Substitutions in a nanobody designed against a cyanobacterial SH3 domain-containing protein

The target is an SH3 domain-containing protein from Cyanobacteriota, or possibly one domain of it.

Target sequence: MKRQTLHPFLTTTLATILFGLTATRLLADPISITSDFSAPVTRSGQSGGAVDSNDCGFVPSAPQEVIQVSERMNYLRMSVESEGENPTLLVKGPNGRFCILADSGDGASMSGVWMPGTYEVYVGDEQGQNHQYTLRLSTQQ

Starting nanobody, numbered sequentially and not by an antibody scheme: QVQLVESGGGLVQAGGSLRLSCAASGFTVSDSQMAWYRQAPGKEREWVAAIRSKSGKTKYADSVKGRFTISRDNAKNTVYLQMNSLKPEDTAVYYCYVAPWSFYWGQGTQVTVSA

Predicted complex (target, then binder):
């Protein structure tokens, strides 16, 4: 004789479904870089994840940031700082995949020429920890 | 204009050593994070080693740790990869790259390790 287990089981399942539906956004809103980009852009989030990238520490399975560059930028600096000491930047862009490691307490940064295209940015952690990060994009050093 | 030129590859027997060079122009190697990647026939390009700009701290892929050493010579504006105890599995074209982002790969240098 089977008891009425559907009530607690279904109730728990329904709550799970509701949370799943409200968390459908897997990617951050894109950051659009156009020719008139001049003001710094700042984003915050949690570093690290379950994916062992080999070269870039532990990263999430989905990018925390997506950057859409409409035309060649002769100079753009991207940097990340974290409450932890070992943040990383893993970038998948139109010309390849690159990793930048933290250096001497300055977090991780990259700068230079950015070609038009979509850049998927993962903020990782070399030690597999999760820390609050701040990511900054600017045309200034 | 940023330019990277890899050299120093060749044919070597297993257990042997090679030193690869990456001559840089258009930037100062000590101001940039530098790395080595490699690509074996029919395989994806894989990361090998990196050296940080300010601290000079290094990081290695597990497959090469203890056998390969990345270094730099600021006076020659050159990054090196010292490869010791070479194995046939190390056979690949080796490439260097620069951070800040340069968006191209050079021609690389071929390393072939015979059994």
């Amino acid at each position: 004789m089977k008891r009425q287990t559907l009530h607690p089981f279904l109730t728990t399942t329904l709550a799970t479904i509701l949370f799943g539906l409200t968390a459908t956004r897997l990617l951050a809103d894109p950051i659009s870089i156009t020719s008139d980009f001049s003001a710094p852009v700042t984003r915050s989030g949690q570093s690290g994840g379950a994916v062992d990238s080999n070269d870039c520490g532990f990263v999430p399975s989905a990018p925390q940031e997506v950057i859409q560059v409409s035309e060649r930028m002769n100079y753009l600096r991207m940097s990340v700082e974290s409450e932890g000491e070992n943040p990383t930047l893993l970038v998948k862009g139109p010309n390849g995949r690159f990793c930048i490691l933290a250096d001497s307490g300055d977090g991780a940064s990259m700068s230079g020429v950015w070609m038009p295209g979509t850049y998927e940015v993962y903020v990782g952690d070399e030690q597999g920890q999760n820390h609050q990060y701040t990511l900054r994009l600017s045309t200034q050093q | 204009q940023v330019q990277l030129v890899e050299s120093g590859g060749g044919l070597v027997q297993a257990g042997g050593s090679l030193r690869l060079s990456c001559a840089a122009s258009g930037f100062t190697v000590s101001d940039s994070q530098m790395a080595w990647y490699r690509q074996a026939p029919g395989k994806e390009r894989e990361w090998v080693a990196a050296i940080r700009s300010k601290s000079g701290k290094t990081k290695y892929a597990d497959s090469v740790k203890g056998r390969f050493t990345i270094s730099r010579d600021n006076a020659k504006n050159t990054v090196y990869l010292q490869m010791n105890s070479l194995k046939p599995e190390d056979t690949a074209v080796y490439y260097c790259y620069v951070a800040p982002w340069s968006f191209y790969w050079g021609q690389g240098t071929q390393v072939t390790v015979s059994a």

All structures and binding changes here are computed, not measured, and each outcome reflects how a structure prediction model scores that variant's interface.

The first candidate carries R52D in CDR2. The binder's Arg52 lies against the target's Leu101 and Asp103, hydrogen bonds to the backbone of Ala102 and forms a salt bridge with Glu126. The variant is predicted to bind far more weakly, so the starting design remains the running best. Asp52 keeps only the contact with target Asp103, and the nanobody shifts. Losing a salt bridge while bringing two negative charges together probably explains the damage.

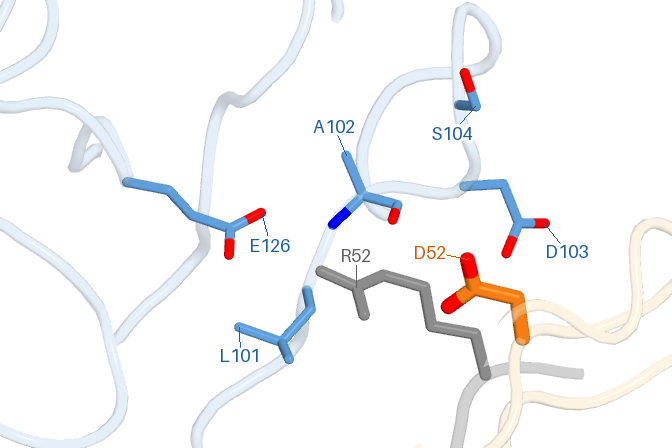
R52D with target Leu101, Ala102, Asp103 and Glu126, showing the old side chain in gray, the new one in orange and target residues in blue. Throughout, dashed lines are the polar contacts of just the one model drawn; the discussion ignores those that don't recur across predictions.

F103V alters a CDR3 phenylalanine that touches the target's Asn95, Val113, Trp114, Met115 and Tyr119. The score is essentially unchanged, and the substitution is not kept. Valine reaches only Asn95, which suggests that the ring's broad contacts contribute little on balance.

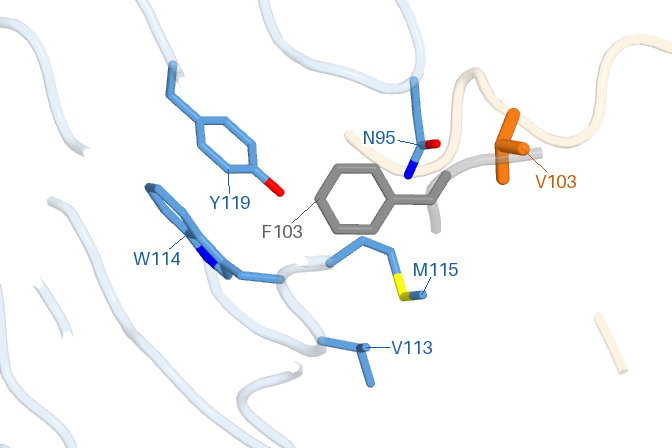
F103V beside target Asn95, Val113, Trp114, Met115 and Tyr119.

R52S returns to the arginine that spans target Leu101 to Asp103 and pairs with Glu126. This candidate is inferior by the score and is set aside. Ser52 hydrogen bonds to target Asp103, while the binder's Lys57 takes up a salt bridge with Glu126. That compensation, and the absence of a new negative charge, may explain why serine costs less than aspartate.

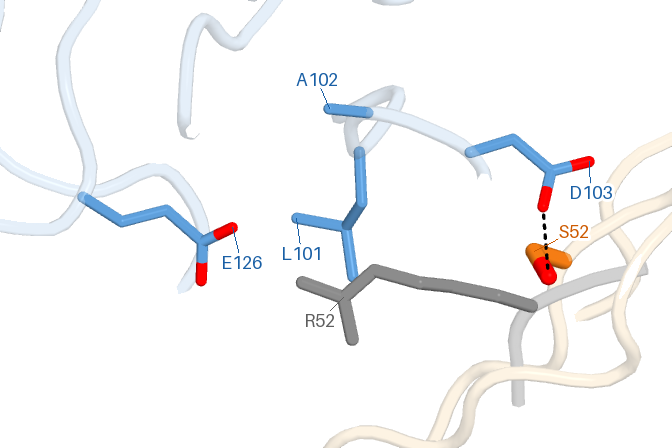
R52S with target Leu101, Ala102, Asp103 and Glu126.

S53D changes the neighboring serine, which hydrogen bonds to target Asp103 through both backbone and side chain. The predicted effect is negative, and serine stays. Asp53 makes neither bond and places its carboxylate near that of Asp103, so repulsion is again a likely cause.

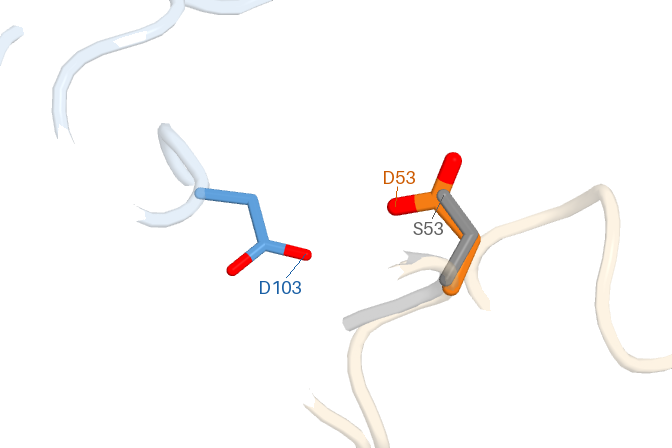
S53D next to target Asp103.

The next candidate combines W101Q and F103P in CDR3. The binder's Trp101 contacts target Val91 and Met110 and shares a backbone hydrogen bond with Ser111, while its Phe103 covers the patch around target Trp114. The calculation is about neutral, and the starting design stands. Gln101 only grazes target Ser111, and Pro103 meets only Asn95. Either the two aromatic rings add little in this form of the loop, or something offsets their loss.

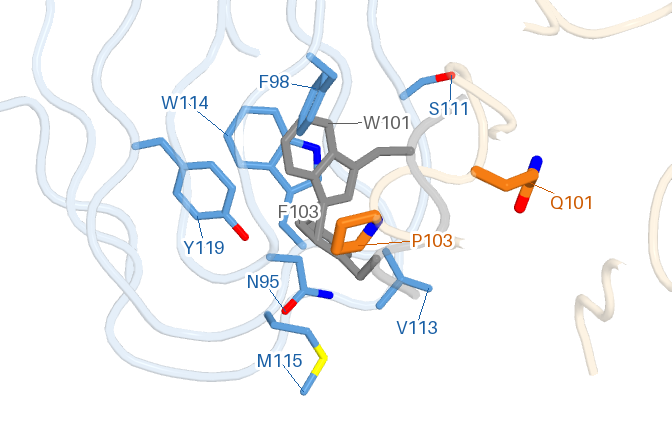
W101Q and F103P with target Asn95, Phe98, Ser111 and Trp114.

A99P replaces a CDR3 alanine that makes only glancing contact with target Ile100. The candidate is predicted to bind more tightly and becomes the running best. Pro99 rests against both Phe98 and Ile100 on a target strand. Its ring probably supplies useful nonpolar surface and may also restrain the loop, outweighing a few contacts lost by the binder's Ser53 and Phe103.

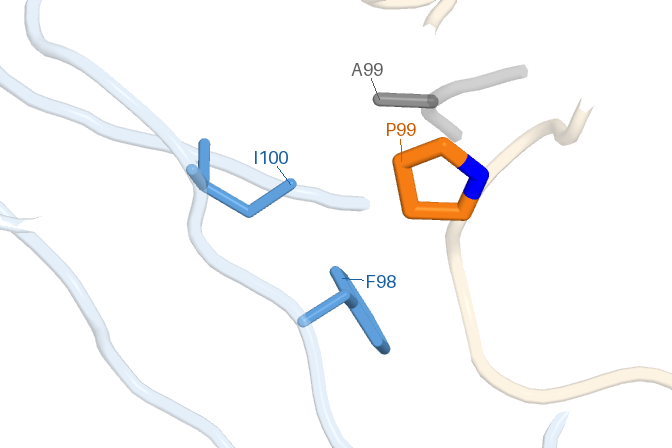
A99P with target Phe98 and Ile100.

On this background, P100G and F103P are made together. The binder's Pro100 now lies against target Met110, Ser111, Gly112 and Trp114, and its Phe103 against Met115 alone. The pair is far superior by the score, and both substitutions are carried forward. Gly100 merely brushes target Phe98 and Met110, but Pro103 settles against Asn95, Gly96 and Phe98. The binder's Tyr37 gains a hydrogen bond to target Asp55, and its Tyr97 gains one to the backbone of Arg97. Glycine permits backbone angles that proline forbids, so the loop may seat itself more comfortably. F103P brought no gain alongside W101Q, but that was a different background, and neither substitution can take sole credit.

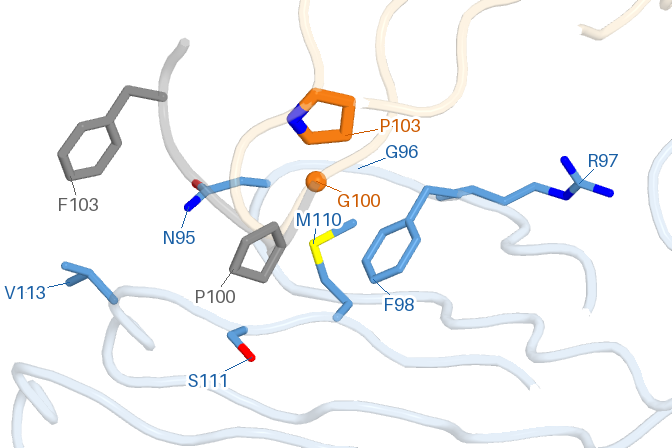
P100G and F103P with target Asn95, Gly96, Phe98, Met110 and Ser111.

G100P and P103E alter the same positions, where glycine has little contact and proline meets target Asn95, Gly96 and Phe98. The calculation strongly disfavors this candidate, and it is dropped. Pro100 recovers its earlier contacts and Glu103 lies against target Met115, while the hydrogen bonds just gained by the binder's Tyr37 and Tyr97 disappear. The loop seems to revert to its previous arrangement, so more contact at one residue need not mean a better interface.

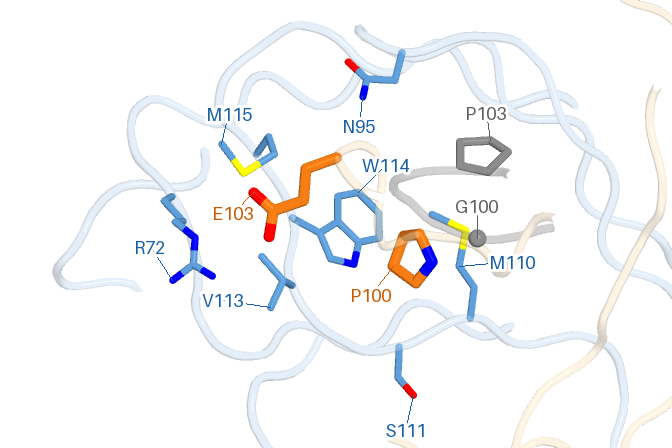
G100P and P103E with target Asn95, Met110, Ser111, Trp114 and Met115.

W101N replaces a tryptophan that, in the running best, nestles among target Met78, Val91, Phe98, Met110, Gly112, Trp114 and Tyr119. Predicted binding is about the same, and tryptophan is retained. Asn101 still touches Trp114 and forms hydrogen bonds with target Asn95 and the backbone of Val113. These polar contacts may make up for the lost hydrophobic burial.

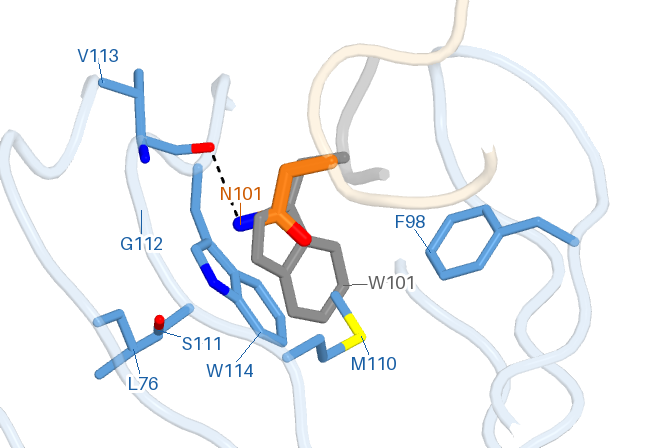
W101N among target Phe98, Met110, Val113 and Trp114.

Y97F is next paired with P103F. The binder's Tyr97 hydrogen bonds to the backbone of target Arg97, close to where its Pro103 meets Asn95, Gly96 and Phe98. The candidate is predicted to bind more weakly and is not adopted. Phe97, lacking the hydroxyl, leans on target Phe98 instead, and Phe103 touches only Asn95. The binder's Ser102 also loses its hydrogen bond to Asn95. The missing bonds or a poorer fit at position 103 could be responsible.

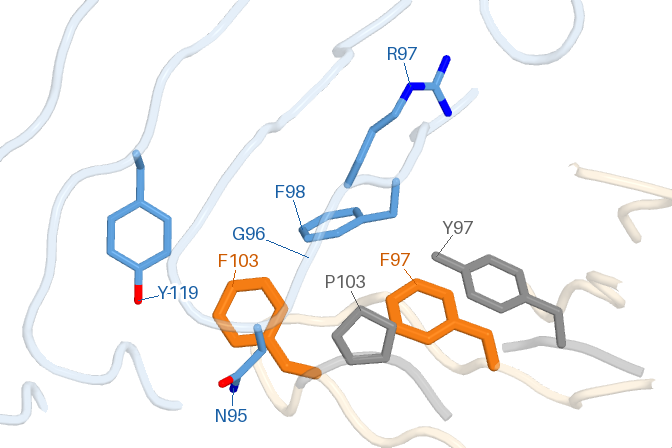
Y97F and P103F with target Asn95, Gly96, Arg97 and Phe98.

Another candidate joins Q33Y in CDR1 with S55I in CDR2. The binder's Gln33 hydrogen bonds to the backbone of target Cys99 and Leu101, and its Ser55 bonds to Asp103 through backbone and side chain. The predicted effect is strongly negative, leaving the running best unchanged. Tyr33 touches target Leu101 without either bond, Ile55 finds no stable partner, and the binder's Ser53 and Lys54 lose their backbone bonds to Asp103. The bulkier residues appear to disrupt a closely fitted polar network, though their shares of the loss cannot be separated.

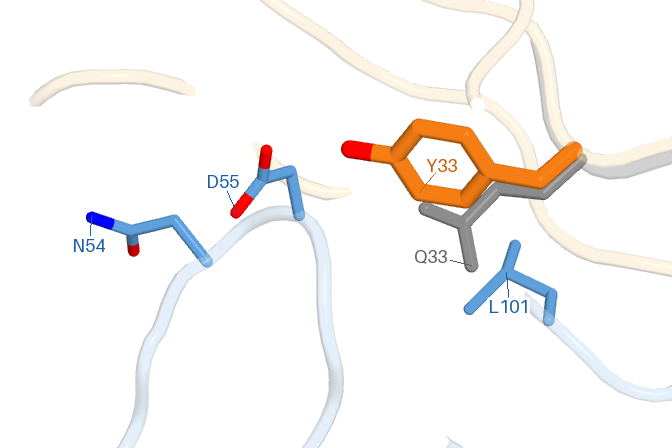
Q33Y with target Asn54, Asp55 and Leu101, the previous binder superimposed on the new pose.

R52N puts a neutral amide in place of the arginine that contacts target Leu101, Ala102, Asp103 and Glu126. It is far inferior by the score, and arginine stays. Asn52 preserves the bond to the Ala102 backbone and the contact with Asp103, but reaches neither Leu101 nor Glu126. Aspartate, serine and asparagine all forfeit those two partners, which suggests that this position needs arginine's length and positive charge.

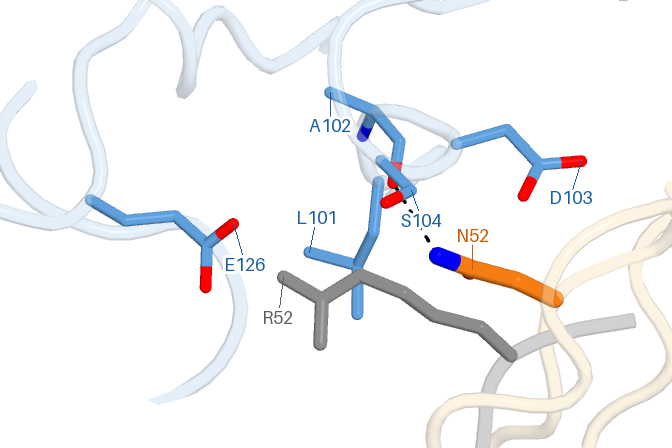
R52N with target Leu101, Ala102, Asp103 and Glu126.

G100K and W101H change the glycine that skims target Phe98 and Met110 and the tryptophan in the adjoining hydrophobic patch. The variant is predicted to bind much more weakly and is discarded. Lys100 makes a backbone hydrogen bond to target Ser111, which His101 scarcely reaches. The nanobody moves, and its Gln33, Tyr37 and Trp47 all lose interactions. Since tryptophan could be replaced by asparagine without penalty, removal of glycine is the likelier cause, although this pair does not prove it.

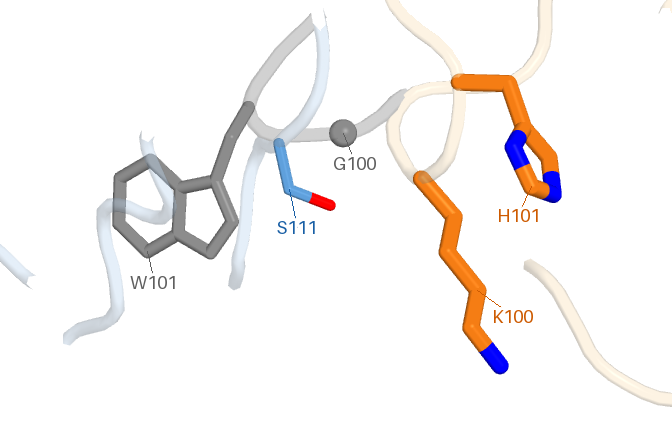
G100K and W101H near target Ser111, with the previous binder overlaid on the new pose.

G100Y and S102G replace that same lightly contacting glycine and the serine that hydrogen bonds to target Asn95. The calculation heavily disfavors the pair, and neither is kept. Tyr100 makes only marginal contact with target Ser111, to which Gly102 bonds backbone to backbone. The binder's Pro99 leaves target Phe98, and its Tyr97 loses the bond to Arg97. A glycine further along the loop apparently cannot stand in for one at position 100.

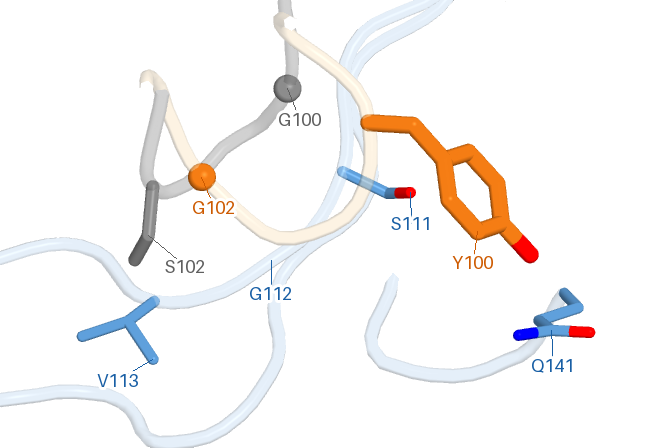
G100Y and S102G with target Ser111, Gly112 and Val113, the previous binder superimposed on the new pose.

K54R is tried with P103A. The binder's Lys54 makes a backbone hydrogen bond to target Asp103, touches Ser104 and pairs with Asp106, while its Pro103 lies against Asn95, Gly96 and Phe98. The predicted effect is large and negative, so the running best holds. Arg54 forms salt bridges with both target aspartates, whereas Ala103 has no lasting contact and the binder's Ser102 loses its bond to Asn95. The loss of proline's fit and rigidity is a plausible cause, but a cost from arginine cannot be excluded.

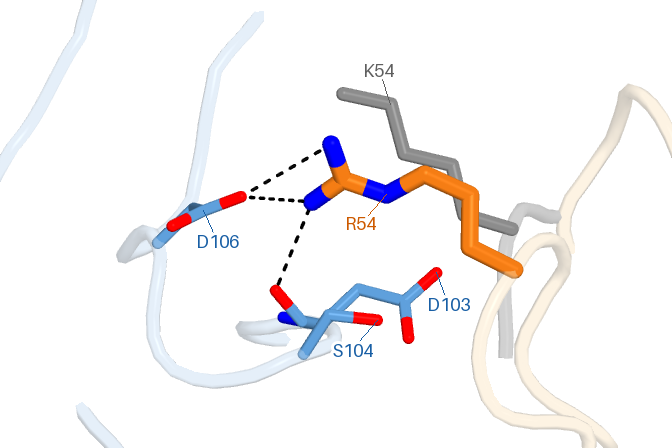
K54R with target Asp103, Ser104 and Asp106.

K59R in CDR2 is combined with W101F in CDR3. The binder's Lys59 hydrogen bonds to the backbone of target Asn54 and touches Leu101 and Glu126, and its Trp101 occupies the hydrophobic patch around Met110. This candidate is favored by the calculation and becomes the running best. Arg59 keeps lysine's contacts and adds a hydrogen bond to the backbone of target Asp55 and a salt bridge with Glu126. Phe101 retains most of tryptophan's neighbors, losing Val91 and gaining Ser111. Arginine's guanidinium group can engage several partners at once, and the smaller ring may fit more easily, so either could contribute.

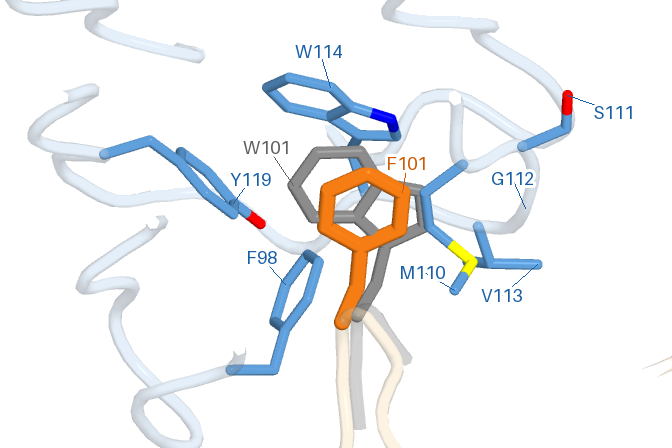
W101F among target Phe98, Met110, Ser111, Trp114 and Tyr119.

The best design overall thus carries K59R, A99P, P100G, W101F and F103P. It is predicted to bind far more tightly than the starting nanobody, and its interface is modelled with confidence.

Final sequence: QVQLVESGGGLVQAGGSLRLSCAASGFTVSDSQMAWYRQAPGKEREWVAAIRSKSGKTRYADSVKGRFTISRDNAKNTVYLQMNSLKPEDTAVYYCYVPGFSPYWGQGTQVTVSA

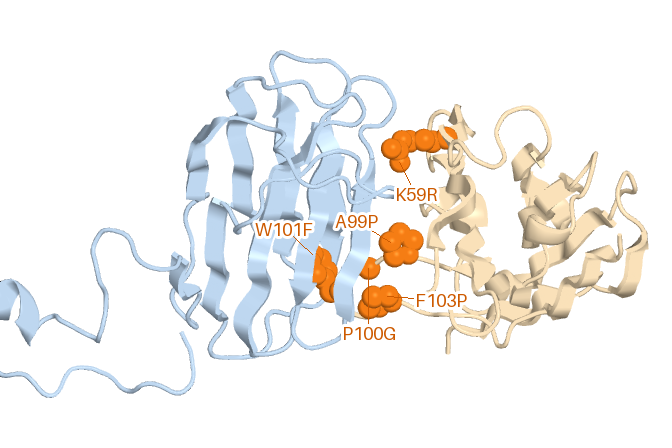
The final complex, with the target in pale blue, the binder in pale orange and side chains that differ from the start as orange spheres.

Against this target, the predictions favor a binder that meets the acidic loops with long, positive side chains and small hydrogen bond donors. The binder's Arg52 and Arg59 pair with target Glu126, its Lys54 pairs with Asp106, and its Ser53 and Ser55 hold Asp103. Of these, Arg52 has the most direct support. The binder's Gln33 and Tyr97 bond to the backbone of a target strand, and its framework residues Tyr37 and Trp47 cover the loop at target Asn54 and Asp55.

In CDR3, the predictions appear to reward loop shape above bulk. They favor proline at 99, and glycine at 100 together with proline at 103. Phenylalanine at 101 suits the hydrophobic patch, although asparagine is also tolerated there. They argue against acidic binder residues near target Asp103, shorter side chains at 52, bulky replacements at 33 and 55 together, and combinations that remove the binder's Gly100 or Pro103.